# An Antibody Fv Meets an Arginine-Rich Helical Surface

## The chemical problem

How does a binder hold a surface made of helices and studded with arginines? The positive charges call for acidic partners. Between them lie small and greasy side chains that reward close packing, along with a histidine, an asparagine and a glutamate that need polar company of the right kind. A good binder has to satisfy all of these at once.

The target is a signal transduction histidine kinase dimerisation/phosphoacceptor domain-containing protein from a Chloroflexota bacterium. The binder is an antibody Fv, with heavy chain HC and light chain LC. Everything here, structures and binding effects alike, is predicted by computation; nothing has been measured.

Target sequence: MNDEQTHVITRRDLHDLMNRVAVIKGYAQLLERQMMVAPIDHDRASRRVTTLRSEIERLEKILIDLPARFVAEQDG

Starting design, HC and LC: VH: EVQLVESGGGLVQPGGSLRLSCAASGFTLDDDWMHWVRQAPGKGLEWVASIDLDDGTTYYADSVKGRFTISADTSKNTAYLQMNSLRAEDTAVYYCAREEVPIGLAYWGQGTLVTVSS VL: DIQMTQSPSSLSASVGDRVTITCRASQSIYSDLAWYQQKPGKAPKLLIYSAAILQSGVPSRFSGSRSGTDFTLTISSLQPEDFATYYCQQYYNDPWTFGQGTKVEIK

Here is the predicted structure of the unmutated complex.
């Protein structure tokens, strides 16, 4: 067992994550309101779903990359 | 309730210096981003500089890098833009602006005019 | 640098018209796009962030949409107070860049 390191989430990292979550939540709320108003614009809804999915993938990438950034910065 | 007020603009000769201030009220400058955006007369908006108040990291447009310095004094609740080696093309109204989560410049001052002319 | 190509540069419309302004990014910016309204002698006002999310206090006649790198601002029924110049702005990468603006004039 080698190279276990403490990972620290900075305030900047937390702020970036909170931004992604807020955008995802905002798009979910747009879709909820849109589905309550007839007629439903399917093209607009589809574009909003596409954006929502890409923002979730963007959030996933930030989370996956966090350990690599901290390992690189803490060596020294 | 949130308010940003710029000051320090004026007439200056090419090569001169000015320091702009952005006084904040209704919130504390402590962990958000502050920005300067300028607008030359009759022209569009141009981002100039940003500061991450959490760690002090600064960012500059290429057109001002090396000449302008953004800073903040949290004890005075004020951000600054030090402008050195001013050029005629720096003539603009300078706005300070604050983003909100999520990102978007939700709060703007009313601007301060900087005129660089002989 | 990411170029934001905004069109048209100006338009004239009547009260009640549907107005659409477009902004194209030179590369992917995800949804990191804001729309601002600016009236003469005033600071810009944030209308929309994240391409489609309305800022608090902005009338519901304003809406935004994204299709790939193409973004639109729509005013569903133009009002006299909508006389202004509109700017898009990307905040995906440094440096942040604005479109050149669209001036909306009422006939």
């Amino acid at each position: 067992m080698n190279d276990e390191q403490t990972h620290v989430i900075t305030r900047r990292d937390l702020h970036d994550l909170m931004n992604r979550v807020a955008v995802i939540k905002g798009y979910a709320q747009l879709l909820e309101r849109q589905m309550m108003v007839a007629p439903i614009d399917h093209d607009r809804a589809s574009r909003r779903v596409t954006t929502l999915r890409s923002e979730i993938e963007r959030l996933e990438k930030i989370l996956i990359d966090l350990p690599a950034r901290f390992v690189a910065e803490q060596d020294g | 309730e949130v308010q940003l007020v710029e000051s320090g603009g004026g007439l200056v000769q090419p090569g001169g210096s000015l320091r702009l201030s952005c006084a904040a009220s209704g919130f504390t400058l402590d962990d958000d981003w502050m920005h300067w955006v300028r607008q030359a007369p009759g022209k569009g908006l141009e981002w100039v500089a940003s500061i991450d108040l959490d760690d002090g990291t600064t960012y500059y447009a290429d057109s001002v890098k090396g000449r302008f310095t953004i800073s903040a004094d949290t004890s005075k609740n004020t951000a600054y833009l030090q402008m050195n080696s001013l050029r005629a093309e720096d003539t603009a109204v300078y706005y300070c602006a604050r983003e909100e989560v999520p990102i978007g410049l939700a709060y703007w001052g009313q601007g301060t005019l900087v005129t660089v002319s002989s | 640098d990411i170029q934001m190509t905004q069109s048209p540069s100006s338009l004239s419309a009547s009260v009640g018209d549907r107005v659409t302004i477009t902004c194209r990014a030179s590369q992917s910016i995800y949804s990191d796009l804001a729309w601002y309204q600016q009236k003469p002698g005033k600071a810009p006002k944030l209308l929309i962030y994240s391409a489609a999310i309305l800022q608090s206090g902005v009338p519901s006649r304003f809406s935004g949409s994204r299709s790939g790198t193409d973004f639109t601002l729509t005013i569903s029924s133009l009002q006299p107070e909508d006389f202004a110049t509109y700017y898009c702005q990307q905040y995906y990468n440094d440096p942040w860049t604005f479109g050149q603006g669209t001036k909306v004039e009422i006939k």

Residues are numbered sequentially along each chain as shown. In the starting model, HC Asp52, Asp54 and Asp55 form salt bridges with target Arg11 and Arg12, while LC Asp32 pairs with target Arg20 and Arg58. Each edit below is tried on the best design so far.

## Light-chain loops L2 and L1

Q: Classify the effect of LC Ala52→Phe, in loop L2, on interface affinity: enhancing, neutral, or detrimental?

A: Detrimental, and the predicted loss is large. The starting design remains the best. Ala52 is a small residue packed against target Tyr27. With Phe, the model finds no placement it can trust, so there are no new contacts to read. A likely reason is bulk: the large ring may not fit where a methyl group did.

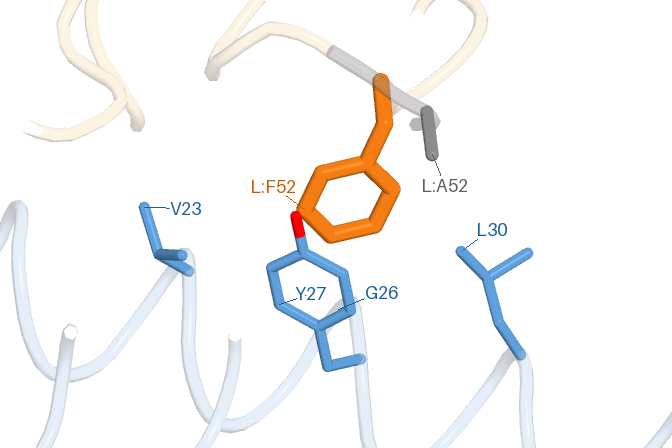
LC Ala52→Phe near target Val23, Gly26, Tyr27 and Leu30, with the old side chain gray, the new one orange and the target's residues blue. Throughout, dashed lines are the polar contacts of just the one model drawn; the description keeps to bonds found in a majority of the models.

Q: Would LC Asp32→Tyr, in L1, together with LC Ala51→Met, in L2, make the binder better?

A: Probably not; it looks much worse, and the starting design stays in front. Asp32 bridges target Arg20 and Arg58, though it also sits near Glu55, a like charge. Ala51 only grazes Tyr27. The edited complex is not modelled reliably. Tyr has no negative charge to offer the arginines, which may account for part of the loss, but the edits come together and their shares can't be separated.

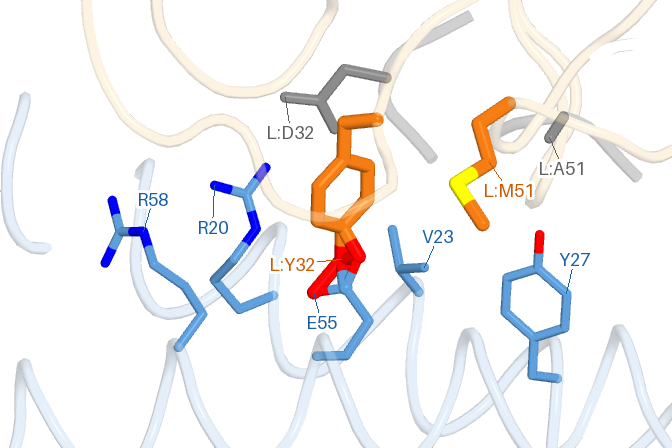
LC Asp32→Tyr and Ala51→Met, with target Arg20, Val23, Tyr27, Glu55 and Arg58.

## Heavy-chain loops H1 and H3

Q: Which direction does binding move with HC Trp33→Asn, in loop H1?

A: Downward, by a large predicted margin, so the starting design is kept. Trp33 makes only slight contact with target His15, and the Asn version yields no dependable pose. Asn lacks the broad aromatic surface of Trp, but so light a contact does not explain so big a fall.

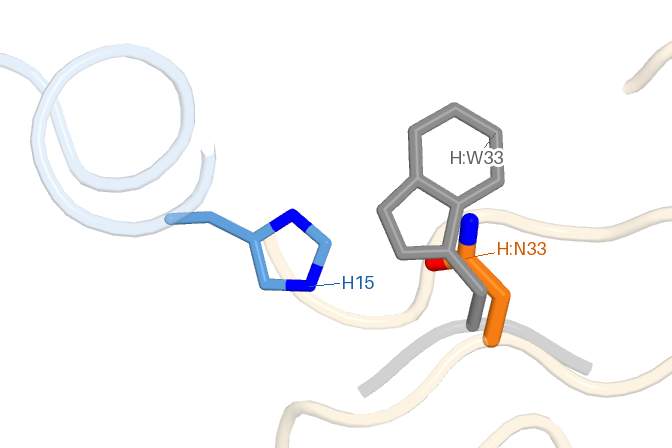
HC Trp33→Asn beside target His15.

Q: Evaluate how HC Val101→Gly, in loop H3, affects this binder compared with the best design so far.

A: It probably matches the reference, so the starting design is retained. Val101 packs against target His15 and Asn19, whereas Gly101 has no side chain and only brushes Asn19. Elsewhere, HC Thr57 loses its hydrogen bond to Arg12, while HC Asp54 now packs on Arg12 and HC Pro102 on Asn19. These gains may offset the losses.

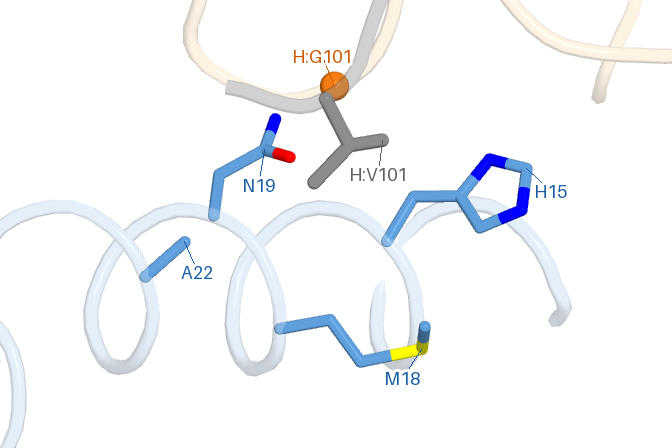
HC Val101→Gly, with target His15, Met18, Asn19 and Ala22.

Q: Should HC Asp30→Ser, in H1, combined with HC Pro102→Asn, in H3, be avoided?

A: Yes, predicted binding drops, and the starting design holds its place. Asp30 has no lasting contact with the target; Pro102 packs on Ala22. The model can't place the edited interface with confidence. Polar Asn may suit the nonpolar Ala22 less well than Pro does, but nothing here isolates either edit.

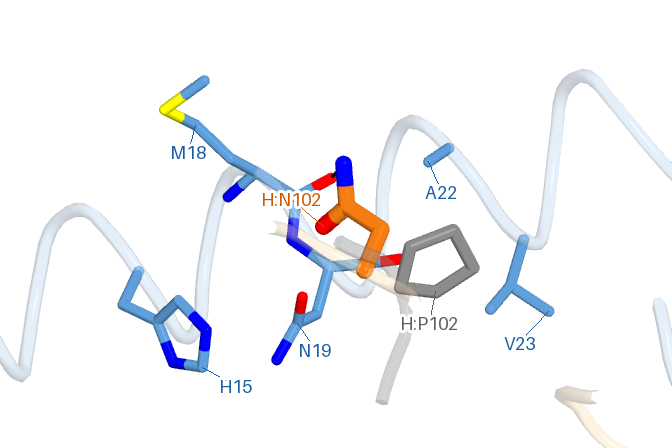
HC Pro102→Asn, with target His15, Met18, Asn19, Ala22 and Val23.

## The light chain around Tyr27 and Glu55

Q: Classify the effect of LC Ala51→Val, in L2, on interface affinity: enhancing, neutral, or detrimental?

A: Detrimental, by prediction, so the starting design is still the reference. Ala51 lies at the edge of the contact with target Tyr27, and Val51 touches it just as lightly. The contacts therefore don't explain the loss.

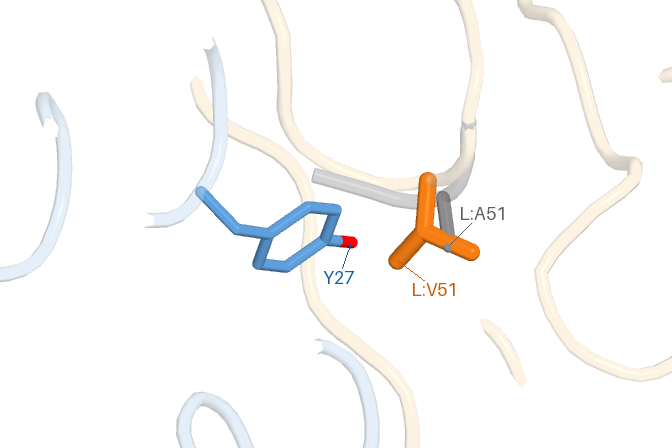
LC Ala51→Val next to target Tyr27.

Q: Would LC Ser31→Asp, in L1, make the binder better?

A: Probably not; it looks far worse, and the starting design is not replaced. Ser31 hydrogen-bonds to target Glu55. No trustworthy arrangement emerges with Asp. Charge offers a plausible reason: Asp and Glu are both negative, so a neutral partner for Glu55 becomes one that should repel it.

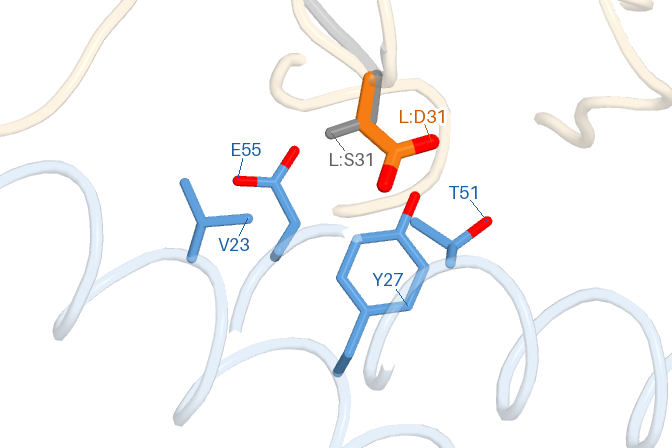
LC Ser31→Asp laid onto the earlier design's pose, with target Val23, Tyr27, Thr51 and Glu55.

## Arg12, His15 and the Arg44–Arg48 stretch

Q: Which direction does binding move with HC Tyr59→Met, in loop H2?

A: Downward, according to the prediction, and the starting design stays the best. Tyr59 hydrogen-bonds to target Arg12. Met59 keeps no stable contact with the target. Met has no hydroxyl, so it probably can't replace that polar link.

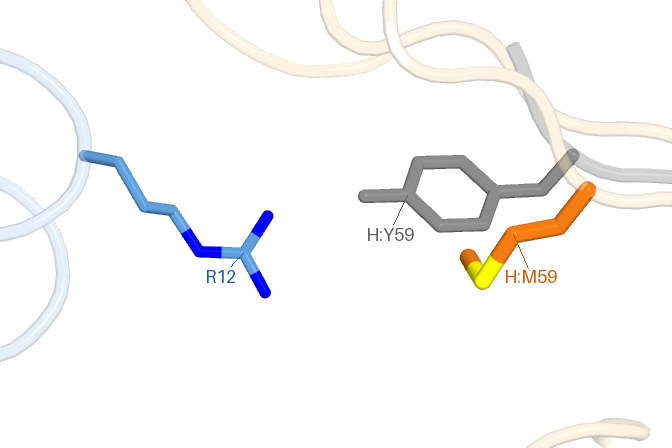
HC Tyr59→Met near target Arg12.

Q: Evaluate how HC Val101→Gln, in H3, together with LC Ala52→Asp, in L2, affects this binder compared with the best design so far.

A: It probably outperforms the reference, and both edits are carried forward. Gln101 exchanges Val's packing on target His15 and Asn19 for a hydrogen bond to His15. Asp52 keeps the packing on Tyr27, adds Leu30, and forms salt bridges with Arg44 and Arg48. Nearby, the LC Gly64 backbone hydrogen-bonds to Arg44, LC Ser65 to Arg47 and LC Arg66 to Thr51. An acid among arginines is a natural match, but the pair shares the credit.

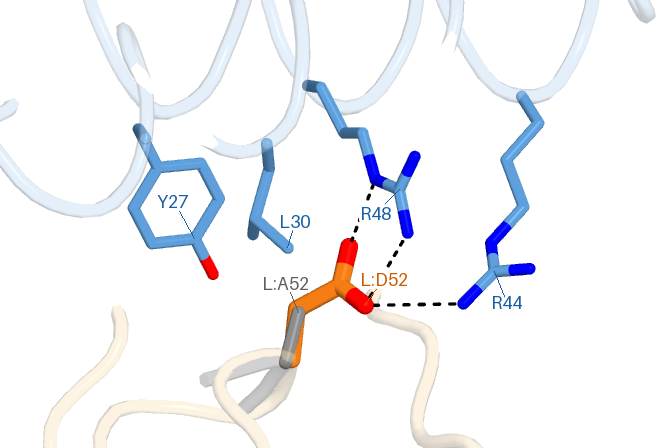
LC Ala52→Asp, with target Tyr27, Leu30, Arg44 and Arg48.

Q: Should HC Gln101→Tyr, in H3, be avoided?

A: Not necessarily; it's predicted to be neutral, and the design with Gln101 and LC Asp52 remains the best. Gln101 hydrogen-bonds to target His15. Tyr101 gives that up, but its side chain hydrogen-bonds to the backbone of Met18 and packs on Met18 and Asn19. One set of contacts seems to stand in for the other.

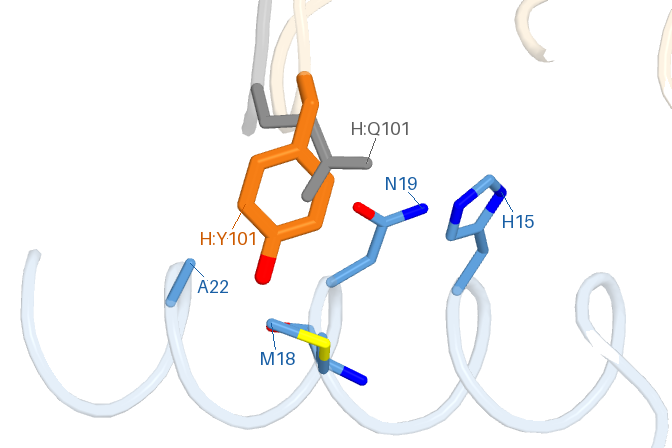
HC Gln101→Tyr, with target His15, Met18, Asn19 and Ala22.

Q: Classify the effect of HC Gly104→Pro, in H3, on interface affinity: enhancing, neutral, or detrimental?

A: Enhancing, by prediction, so Pro104 joins Gln101 and LC Asp52 in the best design so far. Neither Gly104 nor Pro104 keeps a contact with the target. The change appears around target His15: HC Trp33 packs on it, HC Glu99 hydrogen-bonds to it, and the side chain of HC Gln101 hydrogen-bonds to its backbone. Pro is stiffer than Gly, so it may help hold H3 in a favorable shape.

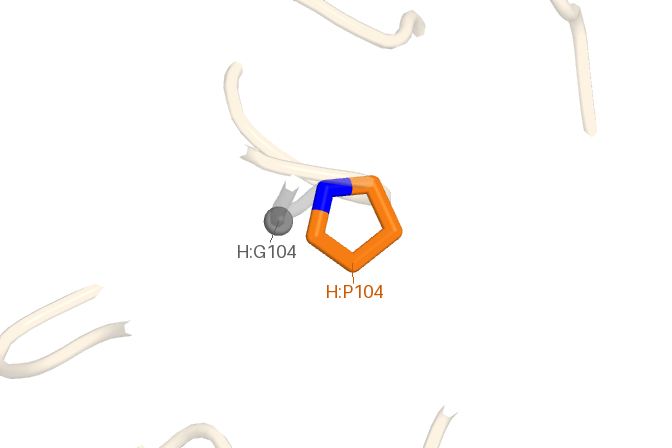
HC Gly104→Pro, with no target residue close enough to be drawn.

## The salt bridges of L2 and L1

Q: Would LC Asp52→Ser together with LC Gln55→Glu, both in L2, make the binder better?

A: Probably not; it looks much worse, and the Pro104 design is kept. Asp52 packs on target Tyr27, Leu30 and Arg48 and bridges Arg44 and Arg48. Ser52 reaches only Tyr27, through packing and a hydrogen bond. Residue 55 has no lasting target contact before or after. The contacts of HC Trp33, Glu99 and Gln101 with His15 also disappear, while HC Gln101 packs on Asn19 and LC Arg66 hydrogen-bonds to Ser54. Losing the acid's charge is a likely cause, though the edits aren't tested apart.

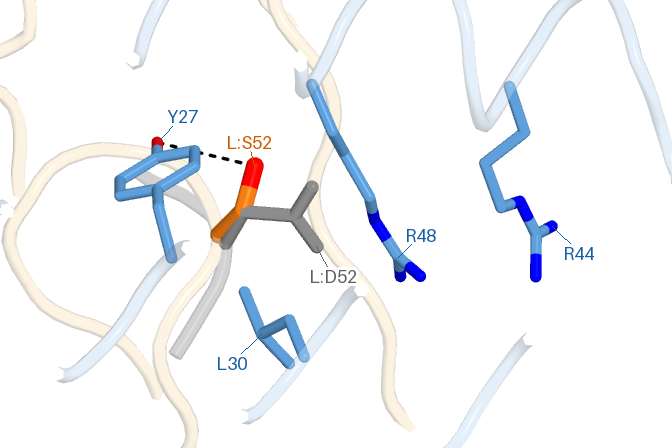
LC Asp52→Ser, with target Tyr27, Leu30, Arg44 and Arg48.

Q: Which direction does binding move with LC Asp32→Ser, in L1, plus LC Ala51→Val, in L2?

A: Downward, with a large predicted loss, so the Pro104 design stays in front. Asp32 pairs with target Arg20 and Arg58, and Ala51 skims Tyr27. The edited interface can't be modelled with any certainty. Ser is polar but uncharged, so it can't form those salt bridges. Ala51→Val already looks harmful alone in the starting design, so it may contribute too.

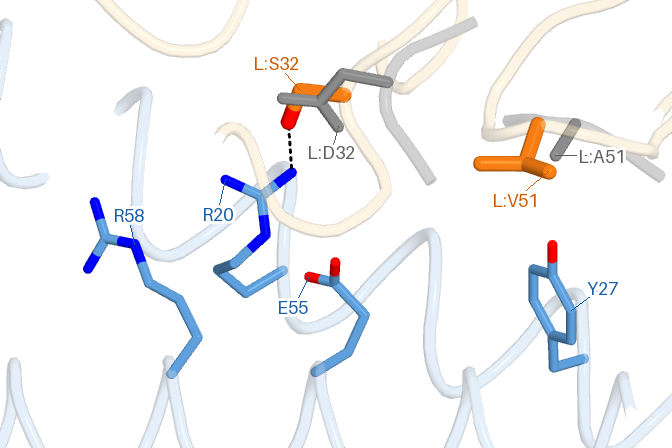
LC Asp32→Ser and Ala51→Val, with target Arg20, Tyr27, Glu55 and Arg58.

## Glu99 of H3, then Thr57 and Ser31

Q: Evaluate how HC Glu99→Thr, in H3, affects this binder compared with the best design so far.

A: It probably underperforms the reference by a wide margin, so the Pro104 design is retained. Glu99 packs on target His15 and hydrogen-bonds to it; Thr99 has no stable target contact. HC Trp33 and Gln101 also lose their contacts with His15, and HC Asp54 its packing on Arg11. New contacts from HC Gln101 to Asn19 and from the LC Ser31 backbone to Glu55 don't appear to compensate. Thr is shorter and uncharged, and probably can't do Glu's job.

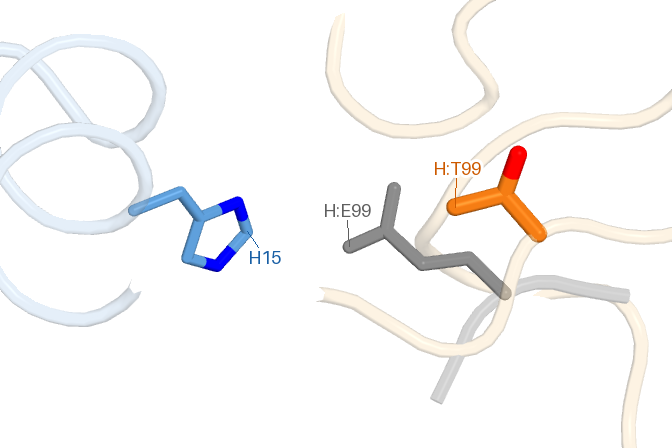
HC Glu99→Thr beside target His15.

Q: Should HC Thr57→Ala, in H2, combined with LC Ser31→Ile, in L1, be avoided?

A: Yes, predicted binding drops, and the Pro104 design remains the best. Thr57 just touches target Arg12, and Ala57 has no steady contact. Ser31 hydrogen-bonds to Glu55, whereas Ile31 packs on Tyr27, Thr51 and Glu55. HC Asp55 loses its salt bridge with Arg12 and HC Tyr59 its hydrogen bond there. Ile's side chain can't hydrogen-bond to Glu55, which may matter, but the edits aren't separated.

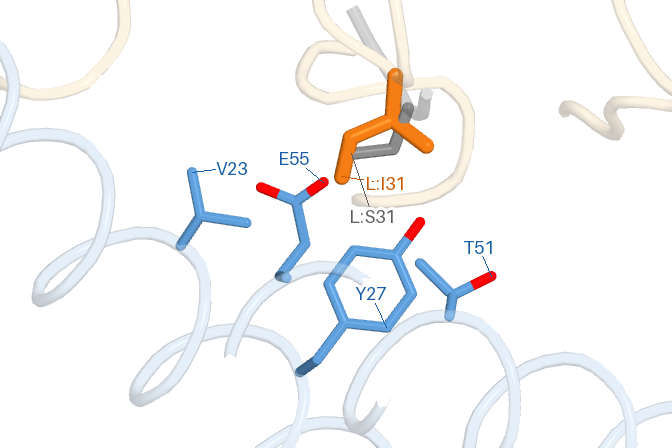
LC Ser31→Ile, with target Val23, Tyr27, Thr51 and Glu55.

## What this target wants from a binder

The best design overall carries HC Val101→Gln, HC Gly104→Pro and LC Ala52→Asp, and is predicted to bind far better than the start.

Final design, HC and LC: VH: EVQLVESGGGLVQPGGSLRLSCAASGFTLDDDWMHWVRQAPGKGLEWVASIDLDDGTTYYADSVKGRFTISADTSKNTAYLQMNSLRAEDTAVYYCAREEQPIPLAYWGQGTLVTVSS VL: DIQMTQSPSSLSASVGDRVTITCRASQSIYSDLAWYQQKPGKAPKLLIYSADILQSGVPSRFSGSRSGTDFTLTISSLQPEDFATYYCQQYYNDPWTFGQGTKVEIK

The predictions favor acids facing the arginines. HC Asp54 and Asp55 meet Arg11 and Arg12, LC Asp32 meets Arg20 and Arg58, and LC Asp52 meets Arg44 and Arg48. Both replacements of Asp32 look very poor, though each comes with a change at LC 51. At LC 52, Phe is best avoided, and Asp looks preferable to Ser or Ala, though only from paired edits.

Around His15, the predictions favor keeping HC Trp33 and Glu99. Position 101 is more forgiving: Val and Gly rank alike in one background, Gln and Tyr in another. Pro104 seems to help without touching the target. HC Tyr59 is worth keeping for Arg12, and HC Pro102 probably for its packing, although its only test is a paired one.

Near Glu55, a small, neutral, polar side chain such as LC Ser31 looks best. An added acid there is the clearest thing to avoid, and greasy Ile also looks doubtful. LC Ala51 is best left small, for reasons the contacts don't reveal.

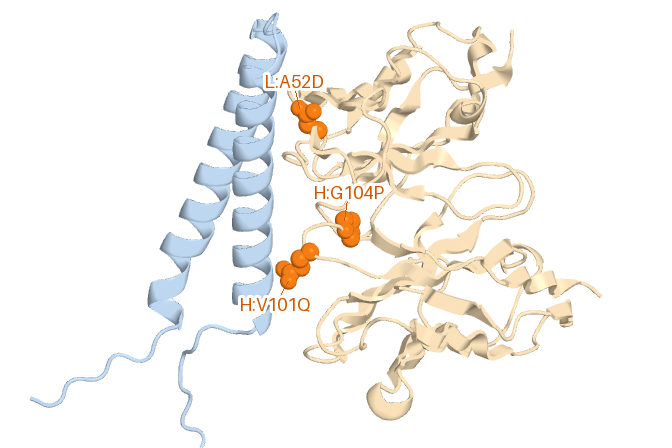
The whole final complex, target pale blue and binder pale orange, with the side chains that differ from the start as orange spheres.